A binder at this site on cystatin from Cyprinoidei had to suit two kinds of chemistry at once. The target's strands exposed hydrophobic side chains, while the neighboring helix and loop carried acidic groups, which are costly to remove from water without a polar partner. The binder was a nanobody, and none of its variants was made or assayed: all structures and outcomes were computed.

Target sequence: MNTEMLKCGEWTPEEPITPEEEDICLKMKSDIEKKAGVTFKAYIPLSFRTQLVSGTNHLVKVYVGVGVCVHAMIYEALPCSGRKMTVTGVQHPKIACEPLIPFGH

Starting nanobody: EVQLVESGGGLVQPGRSLTLSCAASGSTSGVAFAGWYRQAPGKQRELVAAIGVRHTYYADSVKGRFTISRDNAKNSIYLQMNSLRPEDTALYYCARFIVGGGVYMYWGQGTQVTVSS

Predicted structure:
């Protein structure tokens, strides 16, 4: 198995939230709220996509209200850089059925 | 396709307790969370409590009084409601969010909880 053989630079399909991705979403909640300019009363991670770069981009969909989601881009640095996580972008409001589409520059 | 059936509602006095149950039939794959919503007359449906893959979530108004739990063997979730107040009066719905080819929300028919003297 060569997990590093996953196509670098390509995004995985949208997948149901895993425990590891849920933990990332919860850890980054305040940073996501800061970029969104609101404090979320509900905050329940739903799904995610990842992209292998020099580190990992996590594109996450989080339920934040009746019919409303936030999409957030979280960069996770390589282990040699301490796995620092940074919220690099937020899209809010989004409808729950809207697909996770990569965004940014 | 998932069918959700709630039970356990009723009329109770303030300060008392109830336990709601929700049994699911059908596929359990792709569930992002399962939870309880409520809708009082003239109000919008609101999230009460939810259980994700690892973590639980509660509305501020019920935190410390209500507890959600899950029994995967019975494909069921439960809501333990303690210290009930008249403002908890509502129709309580079980819900599941499923991710698979899209994002889908499934609802039960609801069970009435009435808190009154």
């Amino acid at each position: 198995m060569n997990t590093e053989m996953l196509k670098c630079g390509e995004w995985t399909p949208e997948e149901p939230i895993t425990p590891e991705e849920e933990d990332i979403c919860l850890k980054m909640k305040s940073d996501i709220e800061k970029k969104a300019g609101v404090t979320f009363k509900a905050y329940i991670p739903l799904s995610f996509r990842t992209q292998l770069v020099s580190g990992t981009n996590h594109l996450v969909k989080v339920y934040v209200g009746v019919g409303v989601c936030v999409h957030a881009m979280i960069y996770e640095a390589l282990p040699c850089s301490g796995r620092k996580m940074t919220v690099t972008g937020v899209q809010h409001p989004k409808i729950a059925c809207e697909p996770l589409i990569p965004f940014g520059h | 396709e998932v069918q959700l059936v709630e039970s356990g509602g009723g009329l109770v006095q303030p300060g008392r307790s109830l336990t709601l149950s929700c049994a699911a039939s059908g596929s359990t794959s792709g569930v992002a969370f399962a939870g309880w919503y409520r809708q009082a007359p003239g109000k919008q449906r609101e999230l009460v409590a939810a259980i994700g893959v690892r973590h639980t979530y509660y509305a501020d108004s019920v935190k410390g009084r209500f507890t959600i739990s899950r029994d995967n063997a019975k494909n069921s979730i439960y809501l333990q409601m303690n210290s009930l107040r008249p403002e908890d009066t509502a129709l309580y719905y079980c819900a599941r969010f499923i991710v698979g080819g899209g994002v889908y929300m499934y609802w039960g028919q609801g069970t009435q909880v009435t808190v009154s003297s």

Residues are numbered sequentially along each chain, without an antibody numbering scheme. At the start, the target's hydrophobic patch of Ile44, Leu46 and Tyr63 was covered by the binder's Ala32 and Phe33 in CDR1, Tyr57 in CDR2 and Phe97 in CDR3. The binder's Val53, Arg54 and His55, also in CDR2, faced the target helix bearing Glu22 and Asp23. Each trial was made from the best design so far and compared with it.

## Trial 1: Val53 to Ile, Gly100 to Arg

Mutating Val53 to Ile and Gly100 to Arg gave a design that ranked higher, and both mutations were kept. Ile53 still lay against target Ile17 and Glu22 but left Pro19, while position 100 in CDR3 had no lasting contact before or after. Binder Arg54 and His55 lost backbone hydrogen bonds to target Glu22, but Arg54 gained a salt bridge to it, and binder Val99 reached target Glu15. Better charge pairing may have helped, though neither mutation could be credited alone.

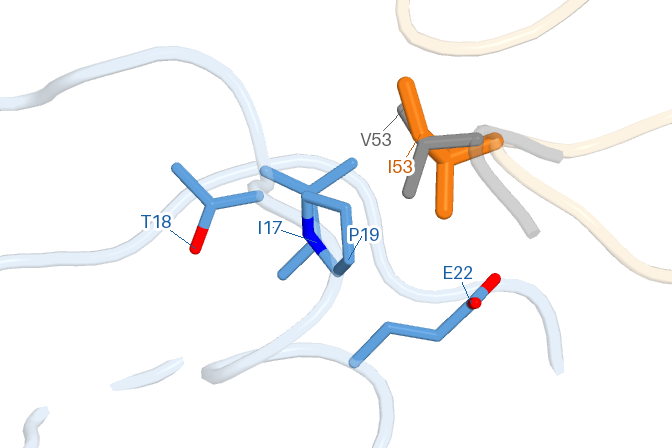
Val53 to Ile, with the old side chain in gray, the new one in orange, and target Ile17, Thr18, Pro19 and Glu22 in blue. Each close-up shows one of several predicted models, with close polar atoms joined by dashes; the text follows the consensus of the predictions, so the two can differ.

## Trial 2: Ala32 to Gly

Ala32 to Gly was computed to be unfavorable. Removing the methyl group ended this residue's contact with target Leu46, and binder Ile53 came away from target Glu22. Even this small side chain probably supplied useful hydrophobic cover, and glycine may also have loosened CDR1.

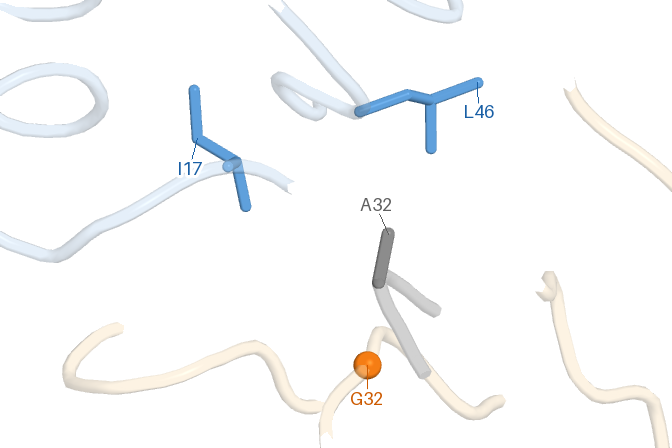
Ala32 to Gly, with target Ile17 and Leu46.

## Trial 3: Arg54 to Tyr, Gly101 to Tyr

The design combining Arg54 to Tyr and Gly101 to Tyr ranked far lower. Arg54 had formed salt bridges with target Glu22 and Asp23 and a hydrogen bond to the backbone of Pro19, whereas Gly101 in CDR3 only grazed target Glu14. The variant could not be placed reliably on the target. Losing the positive charge was a plausible cause, but so was the added bulk in CDR3.

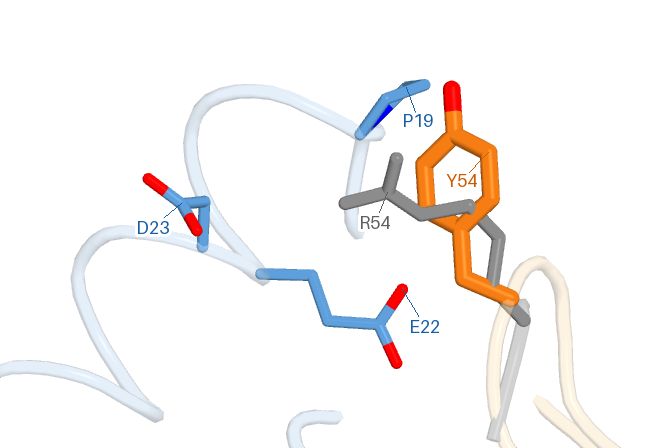
Arg54 to Tyr, with target Pro19, Glu22 and Asp23.

## Trial 4: Thr56 to Ile

Thr56 to Ile ranked higher and was carried forward. Neither side chain at this CDR2 position made a persistent contact with the target, so the contacts did not explain the gain.

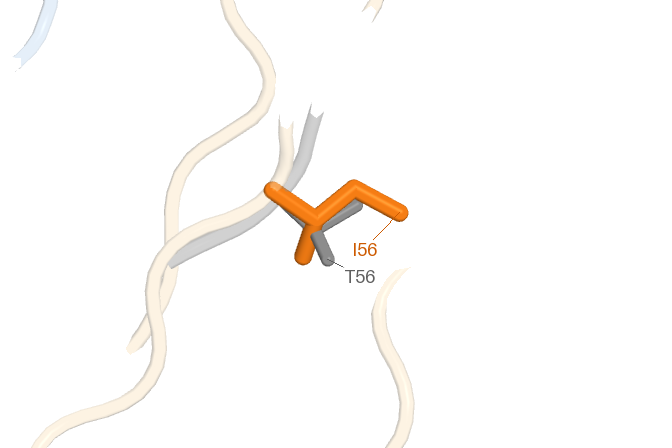
Thr56 to Ile, with no target residue near enough to be drawn.

## Trial 5: Tyr57 to Phe

Tyr57 to Phe left the ranking about the same and was not kept. Without its hydroxyl, the ring still rested on target Ala42 and Ile44 but no longer on Lys41, and binder Ile53 gained a backbone hydrogen bond to target Glu22. The hydroxyl appeared to matter little on balance.

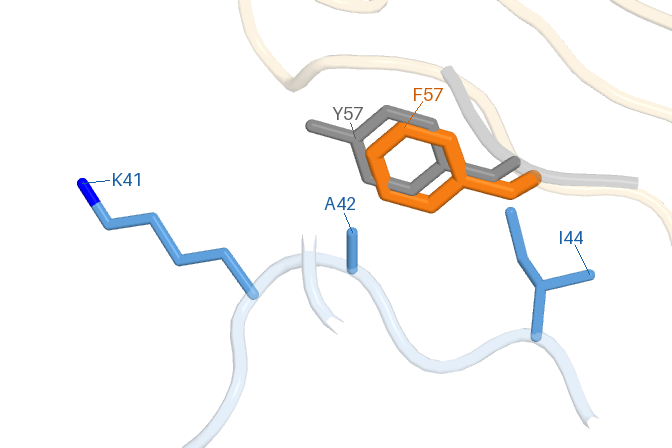
Tyr57 to Phe, with target Lys41, Ala42 and Ile44.

## Trial 6: Ala32 to Ile, Phe97 to Tyr

Together, Ala32 to Ile and Phe97 to Tyr were computed to be strongly unfavorable. Both original residues had touched target Leu46, with Phe97 also meeting target Tyr63, and no dependable binding geometry emerged for the variant. Enlarging two side chains around the same leucine may have crowded the patch, or the new hydroxyl may have lacked a partner.

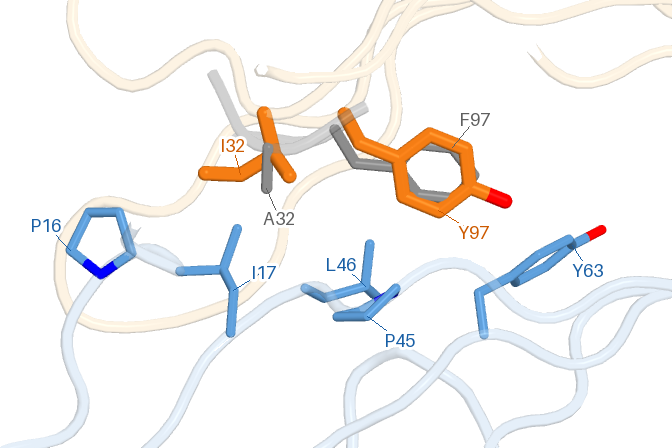
Ala32 to Ile and Phe97 to Tyr, with target Pro16, Ile17, Pro45, Leu46 and Tyr63.

## Trial 7: His55 to Ser

His55 to Ser was computed to be favorable and joined the best design so far. Histidine had leaned on target Leu26, whereas serine hydrogen-bonded to target Glu22 through both backbone and side chain. A small hydroxyl donor suits a carboxylate, and this probably outweighed the contacts given up, including binder Tyr57 with target Ile44 and binder Val103 with target Leu46.

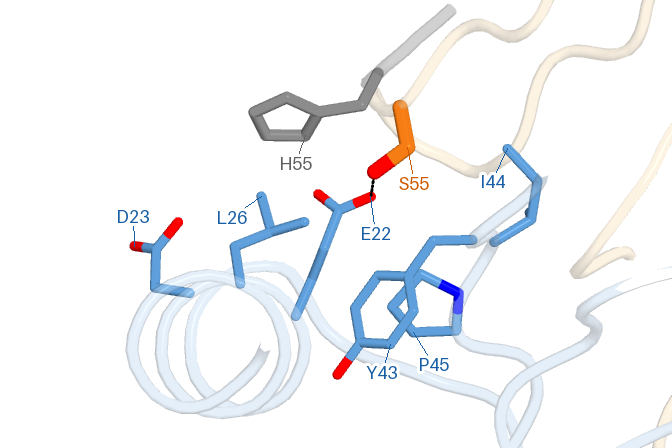
His55 to Ser, with target Glu22, Asp23, Leu26, Tyr43, Ile44 and Pro45.

## Trial 8: Val99 to Ile

With Val99 to Ile, the design ranked lower. Both side chains at this CDR3 position lay against target Glu14, Glu15, Pro16 and Ser47. The extra carbon found no new partner, and the contacts gave no clear reason for the drop.

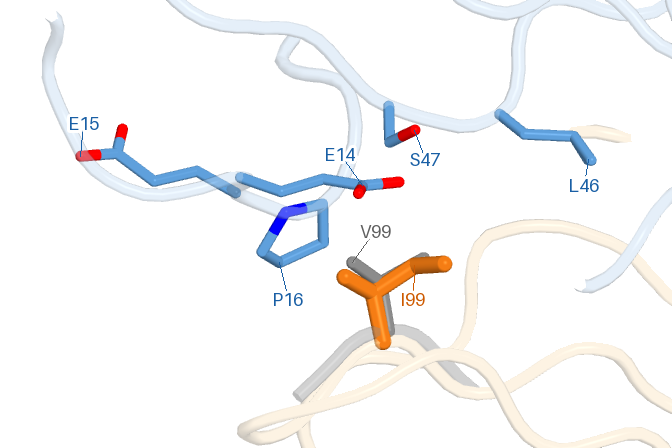
Val99 to Ile, with target Glu14, Glu15, Pro16, Leu46 and Ser47.

## Trial 9: Phe97 to Val, Gly102 to Pro

Phe97 to Val with Gly102 to Pro, both in CDR3, was computed to be unfavorable. Valine reached target Leu46 but not Tyr63, and proline lost glycine's faint contact with target Glu14. Binder Ile53 also parted from target Glu22. Thinner cover of the hydrophobic patch could have been responsible, as could proline's restriction of the loop.

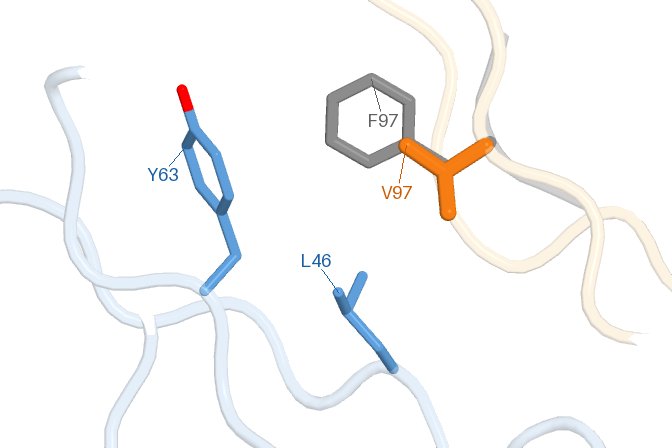
Phe97 to Val, with target Leu46 and Tyr63.

## Trial 10: Tyr57 to Gly

Tyr57 to Gly ranked far lower. Tyrosine had rested against target Lys41 and Ala42, and without it the complex could not be modelled with confidence. Since phenylalanine had been tolerated, the ring seemed to be the important part, perhaps steadying CDR2 as well as covering the target.

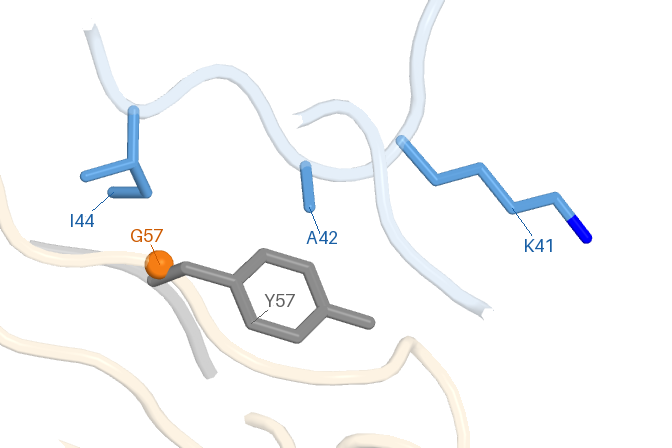
Tyr57 to Gly, with target Lys41, Ala42 and Ile44.

## Trial 11: Gly52 to Lys

Gly52 to Lys was computed to be highly unfavorable. This CDR2 glycine had just brushed target Ile44, and the lysine variant had no trustworthy bound arrangement. There was probably little room for a long, charged side chain beside the hydrophobic patch, or the loop may have needed glycine's backbone freedom.

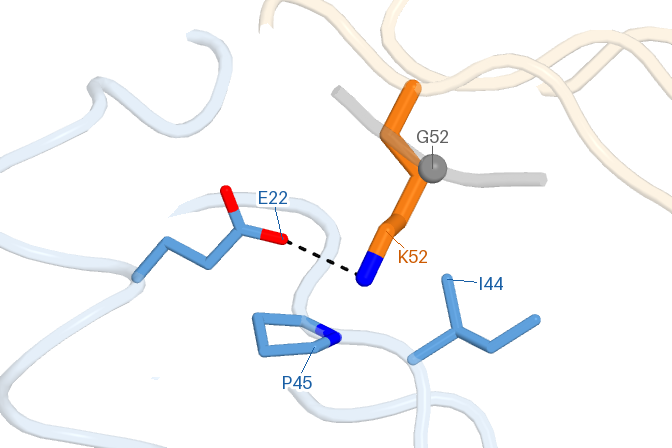
Gly52 to Lys, with target Glu22, Ile44 and Pro45.

## Trial 12: Tyr57 to Gln

The design carrying Tyr57 to Gln ranked much lower. Glutamine left target Lys41 and Ala42 for Tyr43, touching it and hydrogen-bonding to its backbone. Binder Tyr37, Ala50 and Val103 gained contacts on the hydrophobic patch, but framework Asp60 lost its salt bridge to target Lys41, and binder Ile53 left target Thr18 and Glu22. The new interactions apparently could not replace the arrangement that an aromatic ring supported.

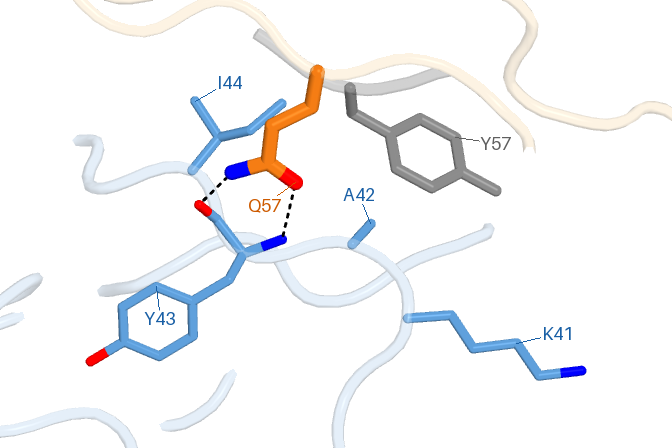
Tyr57 to Gln, with target Lys41, Ala42, Tyr43 and Ile44.

## Trial 13: Ala50 to Ile, Ile53 to Leu

Ala50 to Ile and Ile53 to Leu, paired in CDR2, ranked far lower. Leu53 kept the same target partners as isoleucine. Ile50 pressed on target Ile44 and Tyr63, where alanine had only skimmed Ile44, and binder Val103 reached target Cys97. However, binder Phe33 lost target Ile44, binder Phe97 lost target Tyr63, and binder Ser55 lost its backbone hydrogen bond to target Glu22. Bulk at position 50 may have displaced the aromatic rings, although the two mutations were not tried separately.

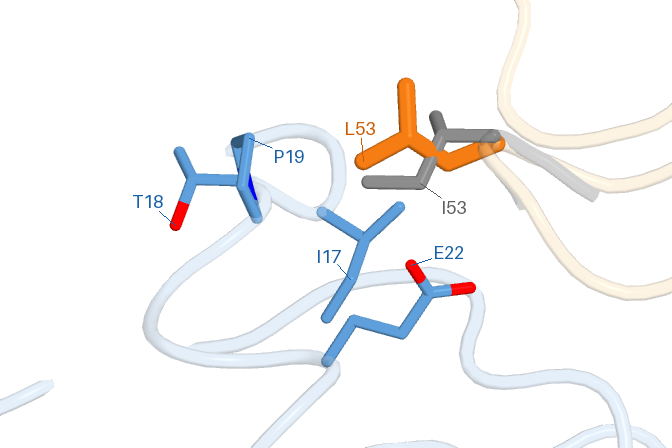
Ile53 to Leu, with target Ile17, Thr18, Pro19 and Glu22.

## Trial 14: Met105 to Glu

Met105 to Glu ranked higher and was retained. Methionine at this CDR3 position had no stable contact, and glutamate only just reached target Ala96. Elsewhere, binder Val103 settled against target Ala96 and binder Arg54 against target Glu22. Glu105 formed no salt bridge with the target, so the benefit may have come indirectly, through a shift of the loop.

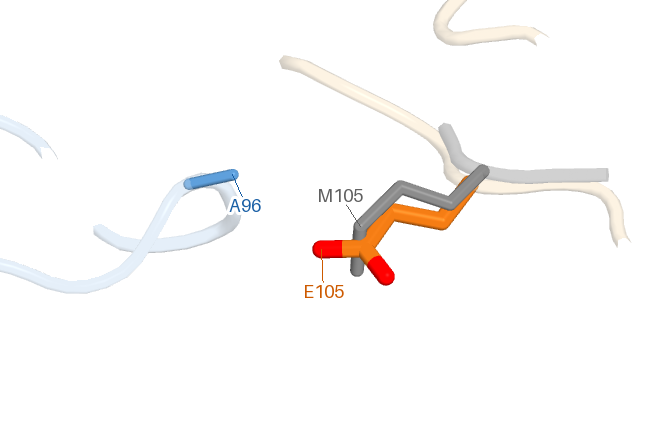
Met105 to Glu, with target Ala96.

## Trial 15: Val99 to Ile

Val99 to Ile, now in the presence of Glu105, was computed to be roughly neutral, and valine stayed. Isoleucine kept the contacts with target Glu14, Glu15, Pro16 and Ser47 and added Leu46. That addition may have offset the cost seen in trial 8, a reminder that a mutation's effect can depend on the surrounding sequence.

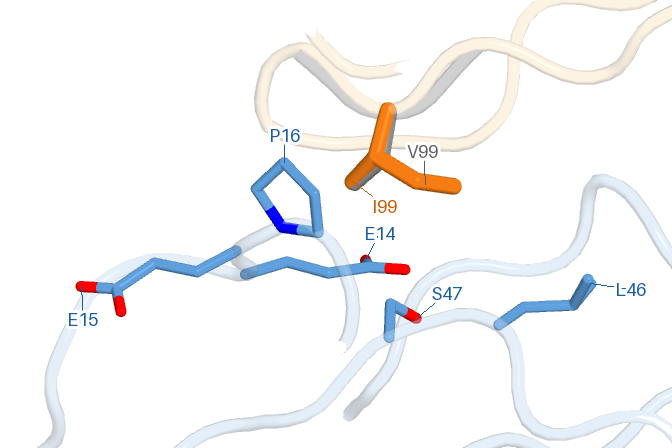
Val99 to Ile, with target Glu14, Glu15, Pro16, Leu46 and Ser47.

## Trial 16: Phe97 to His, Glu105 to Gly

Combining Phe97 to His with Glu105 to Gly was computed to be very unfavorable. The smaller, more polar histidine lost target Leu46 and scarcely met Tyr63. Gly105 had no regular contact, and the packing gained by binder Arg54 and Val103 in trial 14 disappeared. Either mutation, or both, could have caused the fall.

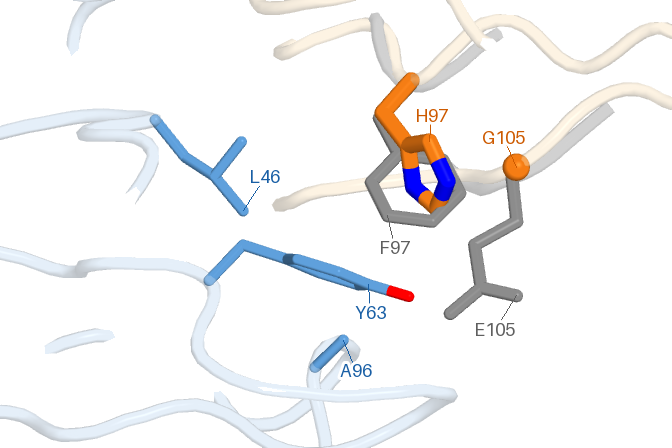
Phe97 to His and Glu105 to Gly, with target Leu46, Tyr63 and Ala96.

## Trial 17: Gly101 to Lys

Gly101 to Lys ranked about the same and was not adopted. Where glycine had lightly touched target Glu14, lysine made a backbone-to-backbone hydrogen bond with it and lay against target Pro13. Its charge formed no salt bridge with the acidic loop, and the added contacts brought no clear predicted gain.

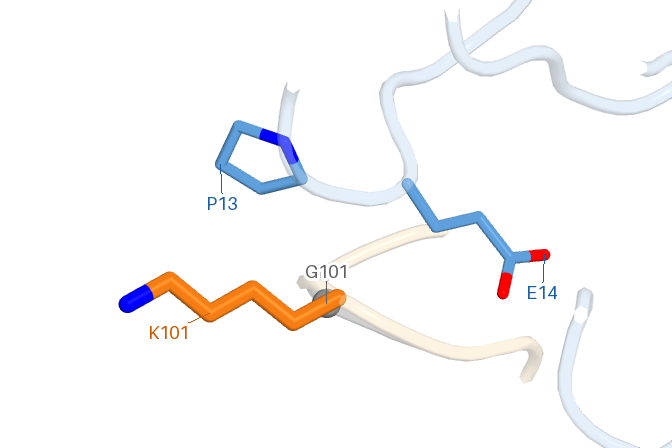
Gly101 to Lys, with target Pro13 and Glu14.

## The final design

The best design overall came from trial 14 and ranked far higher than the start, with a confidently predicted interface. It carried Val53 to Ile, His55 to Ser, Thr56 to Ile, Gly100 to Arg and Met105 to Glu.

Final sequence: EVQLVESGGGLVQPGRSLTLSCAASGSTSGVAFAGWYRQAPGKQRELVAAIGIRSIYYADSVKGRFTISRDNAKNSIYLQMNSLRPEDTALYYCARFIVRGGVYEYWGQGTQVTVSS

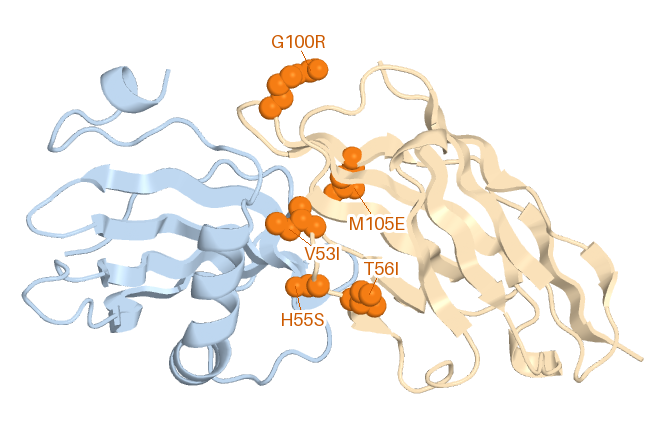
The final complex, with the target in pale blue, the binder in pale orange and the side chains that differ from the start as orange spheres.

Over the target's Ile44, Leu46 and Tyr63, the predictions favored a binder with nonpolar rings at Phe33 and Phe97, a small Ala32, and framework Tyr37 hydrogen-bonding to target Tyr63. Along the acidic helix, they favored Ile53 for packing, a positive Arg54 for target Glu22 and Asp23, and a small hydrogen-bond donor at Ser55. An aromatic ring at binder position 57 suited target Lys41 and Ala42, with binder Asp60 pairing with that lysine. In CDR3, Val99 was large enough for the target's acidic loop, and Val103 covered target Lys61 and Ala96. The binder's Ile56 and Glu105 were favored despite little or no direct contact, while Arg100 was judged only alongside Ile53.

The predictions disfavored removing the binder's ring at 57 or its methyl at 32, and placing lysine at 52. On the less direct evidence of paired mutations, they also argued against replacing Arg54 or Phe97, and against enlarging Ala32 or Ala50 beside the hydrophobic patch.